Swapping side chains on a nanobody against a bacterial ferredoxin

The target is a bacterial ferredoxin: MRSPAFKPFKKHILICTGSKCAPEKSPQLYQLLKARLKELGLDEGADRIQRSQCQCLGVCEGGPIAAVYPDFVWYHHVTPELLERIIREHLTKGKPVIENVFYAPLTEAAGNKNC

The starting nanobody, numbered sequentially along its chain: QVQLVESGGGLVQAGGSLRLSCAASGNISSINVVGWYRQTPGSQRELVATILGFNSKDAGNTNYVDSVKGRFTISGDNAKNTVYLQMSSLKPEDTAVYYCNLLTFYDSSGSYYDYWGQGTQVTVSS

The two are predicted to dock like this:
């Protein structure tokens, strides 16, 4: 029996596309994420942004829901415009977007900031 | 500006097939997601299927709502700026107005634009 090989990445964004997470919006949002990461060259290599969709993130309201790891920052009501800011500011520059954060780890500062 | 025109709706018996078309015209960005939605009176629009890229070389990334998986197929034709929804094994509960949607991003403006067609009626008789 052989373990799978792990390919490192910089950050991981997860979008809930389940039936209770704004099903009329979240699948479209996830496809948009895929397209934008590819266009920006962020979907390959060791510094890539990993992306996943899932049926449930345990949050049954306020969708579309997105979560970013390892930063542990969770966003609610994610619009295409907010997603674009998450990509350009949080995923590439390490600066979480303030709007619609509903969870972030407590730090010395009032927000969860990684840069 | 973008205009979407749906066609191919109609009346069909249960178990039958239809193919819907969504032809887009205008200035379409390379970043776009095309979707089919449906709506019955008194309900919210429901996402049916999406396809990544109208003019993208990576056409083929698709998503379906569970109720239509295995029965409906979304596909694109970049040369015609057209997306299709092939509907098979139709059921009375598939009766609805079907709308084409295009969500597109223009890097020049940094903005998203959401375009809708006027809809095409699909009626499935039992």

All structures and effects on binding described here are computer predictions, and none has been measured.

Problem 1. What does the swap N55D, in CDR2, do to the starting nanobody?

Solution. The modelled interaction gets stronger, and this variant becomes the current lead. Neither Asn55 nor Asp55 keeps in contact with the target, and the nanobody's Asn61 loses a backbone hydrogen bond to target Gln31. The contacts do not explain the gain.

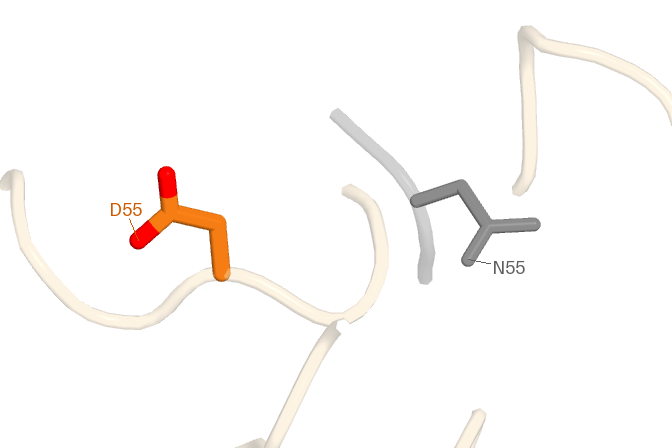
N55D, with the old binder overlaid on the new pose, the old side chain gray and the new one orange; target residues, blue in these close-ups, are too distant to appear here. In every panel, a dashed line is a polar contact in that particular model; the text follows the consensus of the predictions, so the two can differ.

Problem 2. How does the current lead respond to L103W in CDR3?

Solution. The modelled interaction becomes much weaker. Leu103 rests against target Gln28 and Pro80, whereas the tryptophan variant cannot be placed on the target with confidence. The space between those residues probably suits a leucine but is too tight for a rigid double ring.

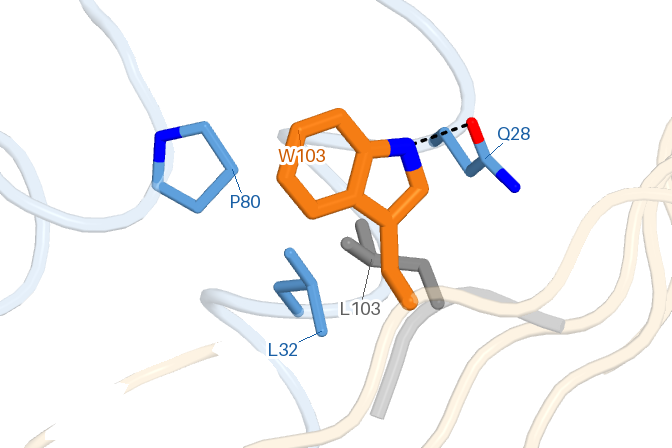
L103W beside target Gln28, Leu32 and Pro80.

Problem 3. What follows from L52Q in CDR2?

Solution. A far weaker modelled interaction follows. Leu52 lies on a target helix, against Gln31, Lys34 and Ala35, and with glutamine no dependable binding arrangement emerges. The alanine methyl and the carbon stems of the other two residues offer a nonpolar surface, which a polar amide may cover poorly.

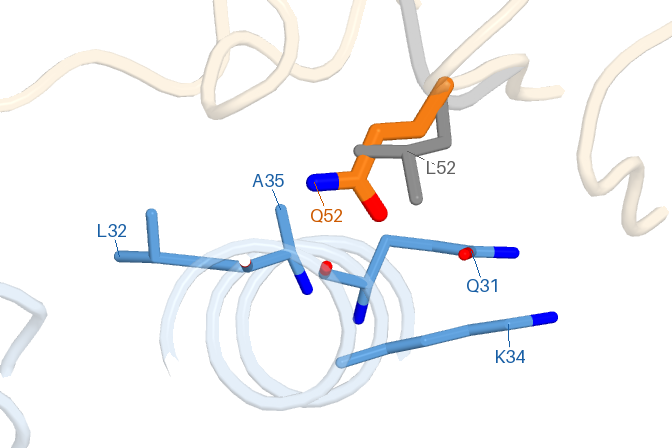
L52Q overlaid on the earlier design's pose, with target Gln31, Leu32, Lys34 and Ala35.

Problem 4. What about L52F at the same position?

Solution. This also leaves the modelled interaction much weaker. Leucine's fit against target Gln31, Lys34 and Ala35 gives way to an uncertain placement of the nanobody. Since phenylalanine is hydrophobic too, the two variants together suggest that size and shape matter here as well as nonpolar character.

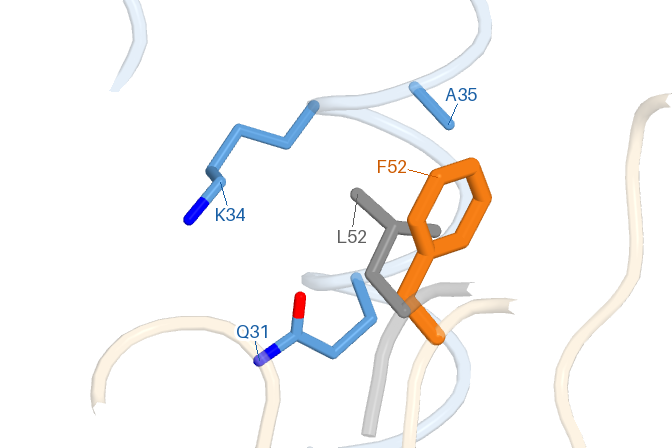
L52F with target Gln31, Lys34 and Ala35.

Problem 5. How does D107N, in CDR3, affect the design?

Solution. It strengthens the modelled interaction and joins N55D in the current lead. Asp107 forms salt bridges with target Arg36 and Arg88, while Asn107 instead hydrogen-bonds to target Glu39.

Giving up salt bridges looks costly, but exposed ones often contribute little because water competes for both partners. One plausible reading is that a neutral side chain sits more comfortably near the negative charge of Glu39.

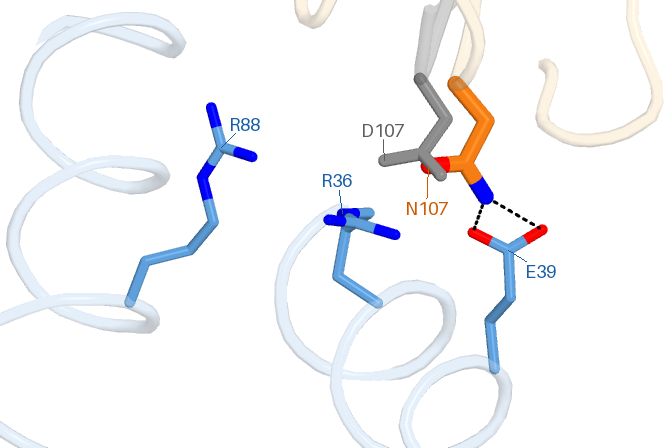
D107N among target Arg36, Glu39 and Arg88.

Problem 6. What happens with N32R in CDR1?

Solution. The modelled interaction gets weaker, so Asn32 stays. Neither side chain has a lasting contact with the target, but the neighbouring nanobody residue Val33 stops packing against target Leu32. The arginine may act indirectly, by shifting the loop.

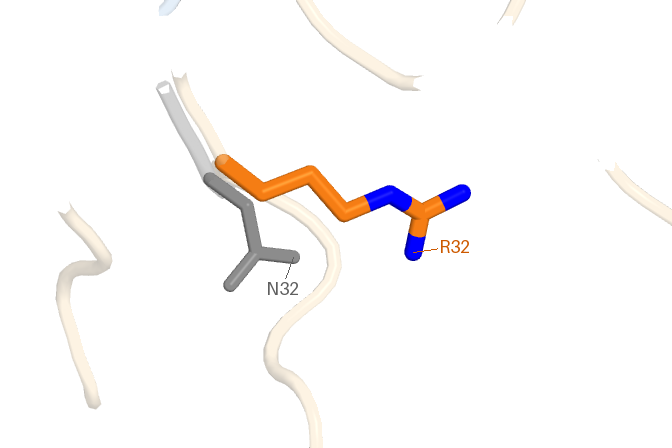
N32R, with no target residue near enough to be drawn.

Problem 7. How does L52I + Y112L, spanning CDR2 and CDR3, fare?

Solution. The modelled interaction weakens sharply, and the variant has no reliable position on the target. In the current lead, Leu52 covers target Gln31, Lys34 and Ala35. Tyr112 lies against target Leu32, Pro80, Glu81 and Glu84, and hydrogen-bonds to Glu84.

Isoleucine branches closer to the backbone than leucine does, and a leucine at 112 has neither ring nor hydroxyl. Either swap, or both, could be responsible.

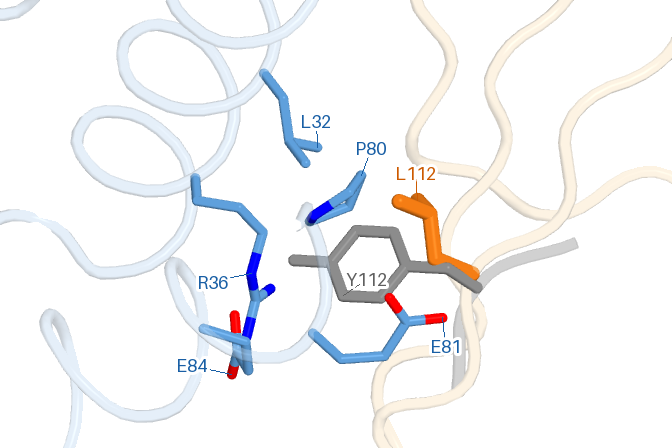
Y112L with target Leu32, Arg36, Pro80, Glu81 and Glu84.

Problem 8. What is the effect of V33L + F105Q, in CDR1 and CDR3?

Solution. The pair makes the modelled interaction much weaker. Val33 normally nestles against target Gln28, Gln31 and Leu32, and Phe105 against target Arg36 and Glu84, but the variant's contacts are too uncertain to read. Leucine may crowd the first site, and glutamine lacks the flat aromatic face that covers the second. Their effects cannot be separated here.

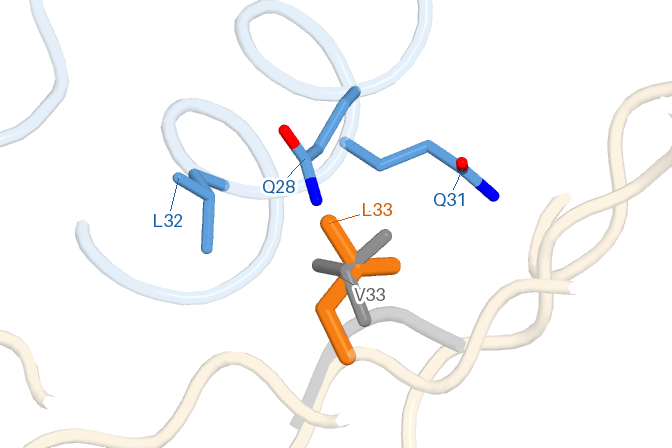
V33L next to target Gln28, Gln31 and Leu32.

Problem 9. What comes of S29G + N107S, also in CDR1 and CDR3?

Solution. The modelled interaction gets stronger, so the current lead now carries Gly29, Asp55 and Ser107. Position 29 has no persistent target contact before or after. Ser107 only grazes target Glu39, giving up the hydrogen bond made by Asn107, while the nanobody's framework residue Tyr37 gains one to target Gln28.

The bond from position 107 thus appears dispensable. The smaller residues may let the nanobody settle differently, though neither swap can be credited alone.

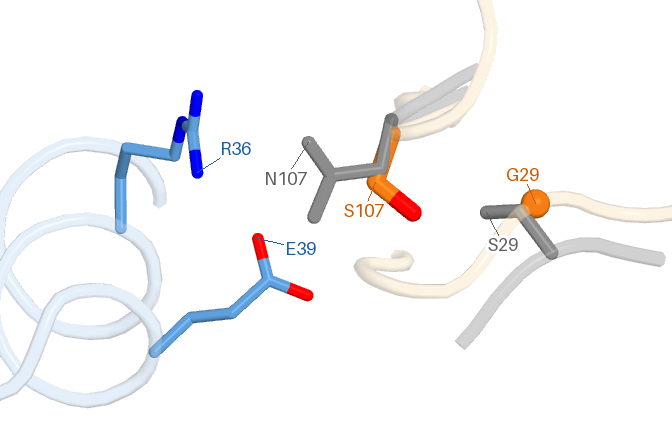
S29G + N107S, with target Arg36 and Glu39.

Problem 10. What does Y112K do in CDR3?

Solution. It greatly weakens the modelled interaction. Tyr112 contacts target Leu32, Pro80 and Glu84, with a hydrogen bond to Glu84. Lys112 lies along target Pro80 and Glu81, losing both Leu32 and Glu84.

A positive charge might seem suited to these glutamates, yet no salt bridge appears. The site seems to prefer tyrosine's combination of a broad ring and a hydrogen-bonding tip.

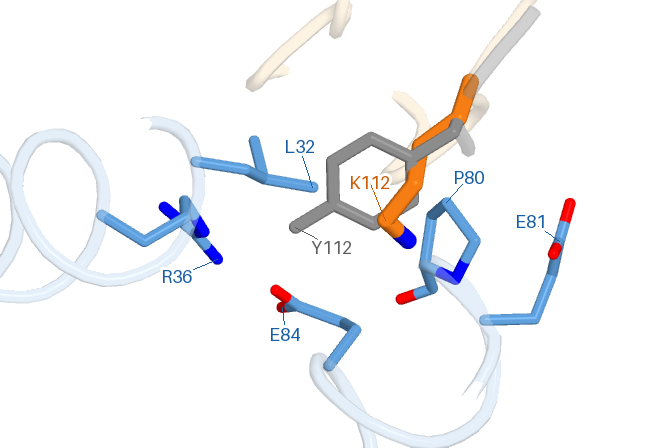
Y112K amid target Leu32, Arg36, Pro80, Glu81 and Glu84.

Problem 11. How does T50D + F105I, in CDR2 and CDR3, compare with the current lead?

Solution. Its modelled interaction is far weaker. Thr50 only brushes target Gln28 and Gln31, and Asp50 gains a hydrogen bond to Gln31. Ile105 touches target Leu32 in place of phenylalanine's partners, Arg36 and Glu84.

Elsewhere in the nanobody, Tyr37 loses its hydrogen bond to target Gln28, while Leu52's packing and Gly60's backbone hydrogen bond to target Gln31 both disappear. The new bond apparently cannot offset this wider disruption, which could stem from either swap.

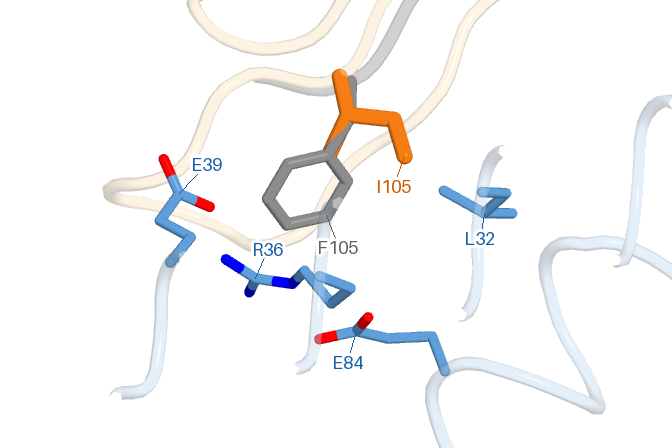
F105I with target Leu32, Arg36, Glu39 and Glu84.

Problem 12. What results from S30P + L52Y, in CDR1 and CDR2?

Solution. The modelled interaction is much weaker, with no convincing docked arrangement. Proline removes the hydroxyl and backbone NH of Ser30, a residue that hydrogen-bonds to target Glu39. Tyrosine puts a large ring where Leu52 meets target Gln31, Lys34 and Ala35. The L52F result makes that ring a reasonable suspect, although the proline may contribute.

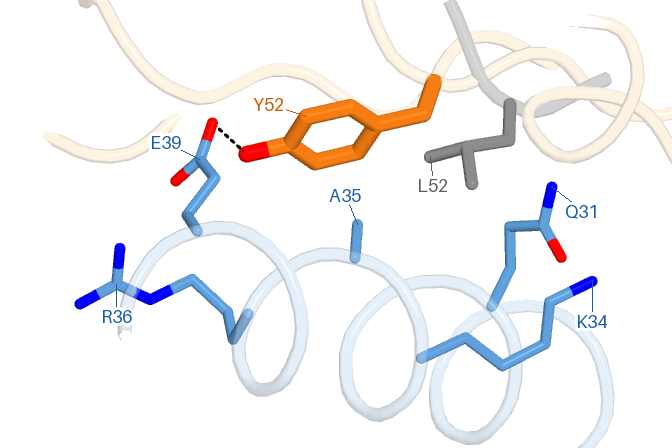
L52Y alongside target Gln31, Lys34, Ala35, Arg36 and Glu39.

Problem 13. How does the design take G35Y in CDR1?

Solution. The modelled interaction weakens greatly. Gly35 makes only glancing contact with target Gln28, and with tyrosine there the complex is no longer confidently predicted. Light contact at a glycine need not mean spare room, and a bulky ring here probably collides with the target or with neighbouring nanobody residues.

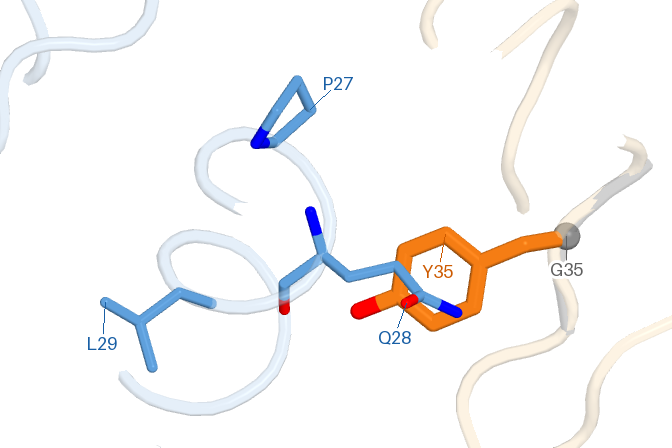
G35Y superimposed on the earlier design's pose, with target Pro27, Gln28 and Leu29.

Problem 14. What happens with G35I + F105S, in CDR1 and CDR3?

Solution. Again the modelled interaction is far weaker, and the nanobody's placement is unresolved. Isoleucine adds branched bulk where Gly35 skims target Gln28, while serine removes the ring that lies on target Arg36 and Glu84. Crowding at 35 would agree with G35Y, but lost packing at 105 could matter as well.

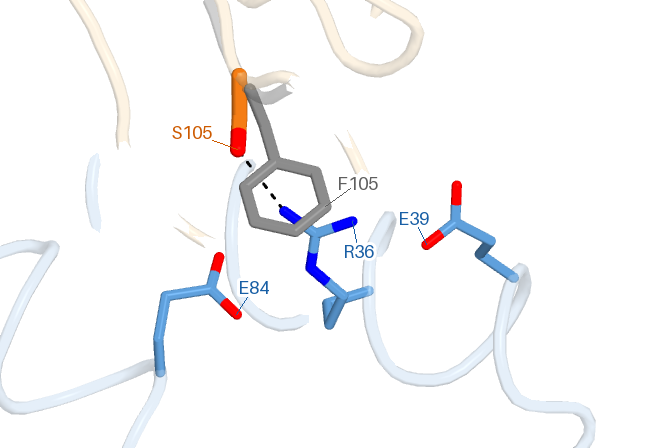
F105S near target Arg36, Glu39 and Glu84.

Problem 15. What is the outcome of I31F in CDR1?

Solution. The swap yields a much weaker modelled interaction. Ile31 fits against Ala35, Arg36 and Glu39 on the target helix, whereas Phe31 gives no trustworthy binding geometry. As at position 52, an aromatic ring seems a poor substitute for a compact aliphatic side chain.

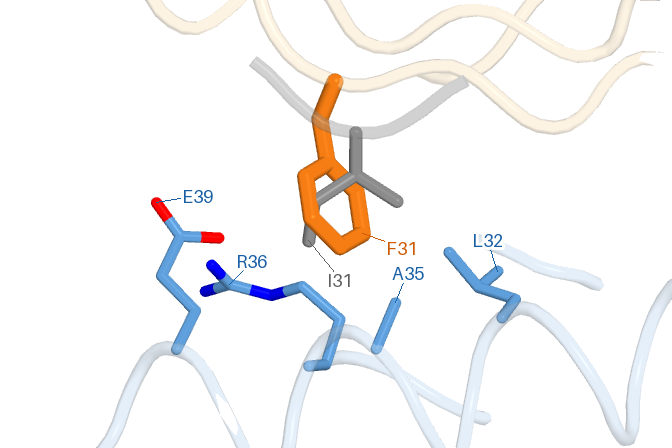
I31F with target Leu32, Ala35, Arg36 and Glu39.

Problem 16. How does N101I, in CDR3, turn out?

Solution. The modelled interaction gets weaker. Asn101 hydrogen-bonds to target Gln28, which Ile101 scarcely reaches. The nanobody's Thr50 now packs against that glutamine, but this apparently does not make up for removing a polar partner from its amide.

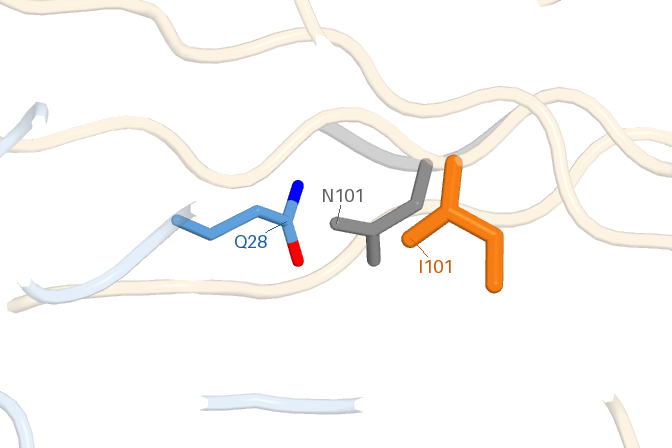
N101I beside target Gln28.

Problem 17. What does D55N + G110E, in CDR2 and CDR3, do?

Solution. The modelled interaction is essentially unchanged, and the current lead is kept. Position 55 returns to asparagine, still without a stable target contact. Gly110 lightly touches target Glu84, while Glu110 forms a salt bridge with target Arg88 but brings its negative charge close to Glu84.

Attraction and repulsion may cancel. Alternatively, a gain at 110 may be hidden by undoing the earlier benefit of N55D.

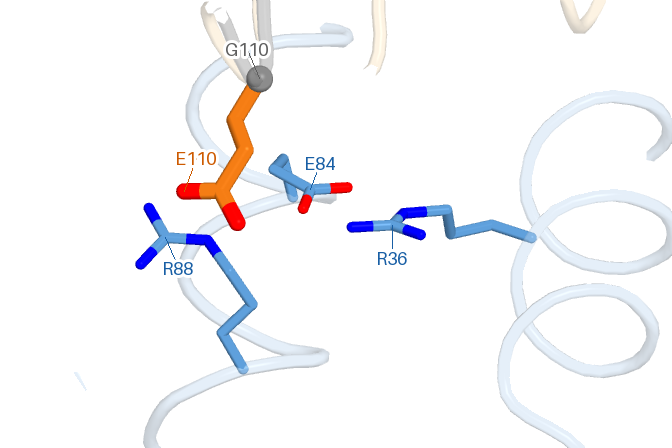
G110E with target Arg36, Glu84 and Arg88.

The best design overall is S29G + N55D + D107S relative to the start. Its modelled interaction is much stronger than the starting nanobody's, and its interface is predicted with moderate confidence.

Its sequence is: QVQLVESGGGLVQAGGSLRLSCAASGNIGSINVVGWYRQTPGSQRELVATILGFDSKDAGNTNYVDSVKGRFTISGDNAKNTVYLQMSSLKPEDTAVYYCNLLTFYSSSGSYYDYWGQGTQVTVSS

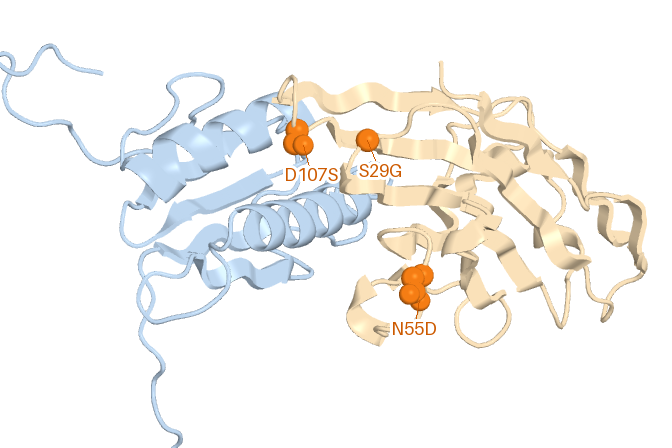
The whole final complex, with the target pale blue, the nanobody pale orange and side chains that differ from the start as orange spheres.

Against this ferredoxin, the predictions favor compact aliphatic side chains along the target's helical stretch from Gln28 to Glu39, supplied by the nanobody's Ile31, Val33 and Leu52, with Leu103 against target Pro80. They also favor keeping two CDR3 aromatics: Tyr112, which spans target Leu32, Pro80 and Glu84, and Phe105, over target Arg36 and Glu84. The case for Val33 and Phe105 is less direct, since they change only in paired swaps.

Around this packing, the favored design offers hydrogen-bonding partners. Asn101 and Tyr37 meet target Gln28, Tyr37 also reaches the backbone of target Glu24, and Ser30 meets target Glu39. The backbone of Gly60 bonds to target Gln31 and Lys34, and Asn61 to that same lysine. A small neutral residue is preferred at 107, and Gly29 and Asp55 are retained without a contact that explains them.

The predictions argue against aromatic bulk at nanobody positions 31, 35, 52 and 103, glutamine at 52, isoleucine at 101, arginine at 32 and lysine at 112. Overall, they favor preserving close fit and the hydrogen bonds to the target's glutamines over adding charges to match its surface.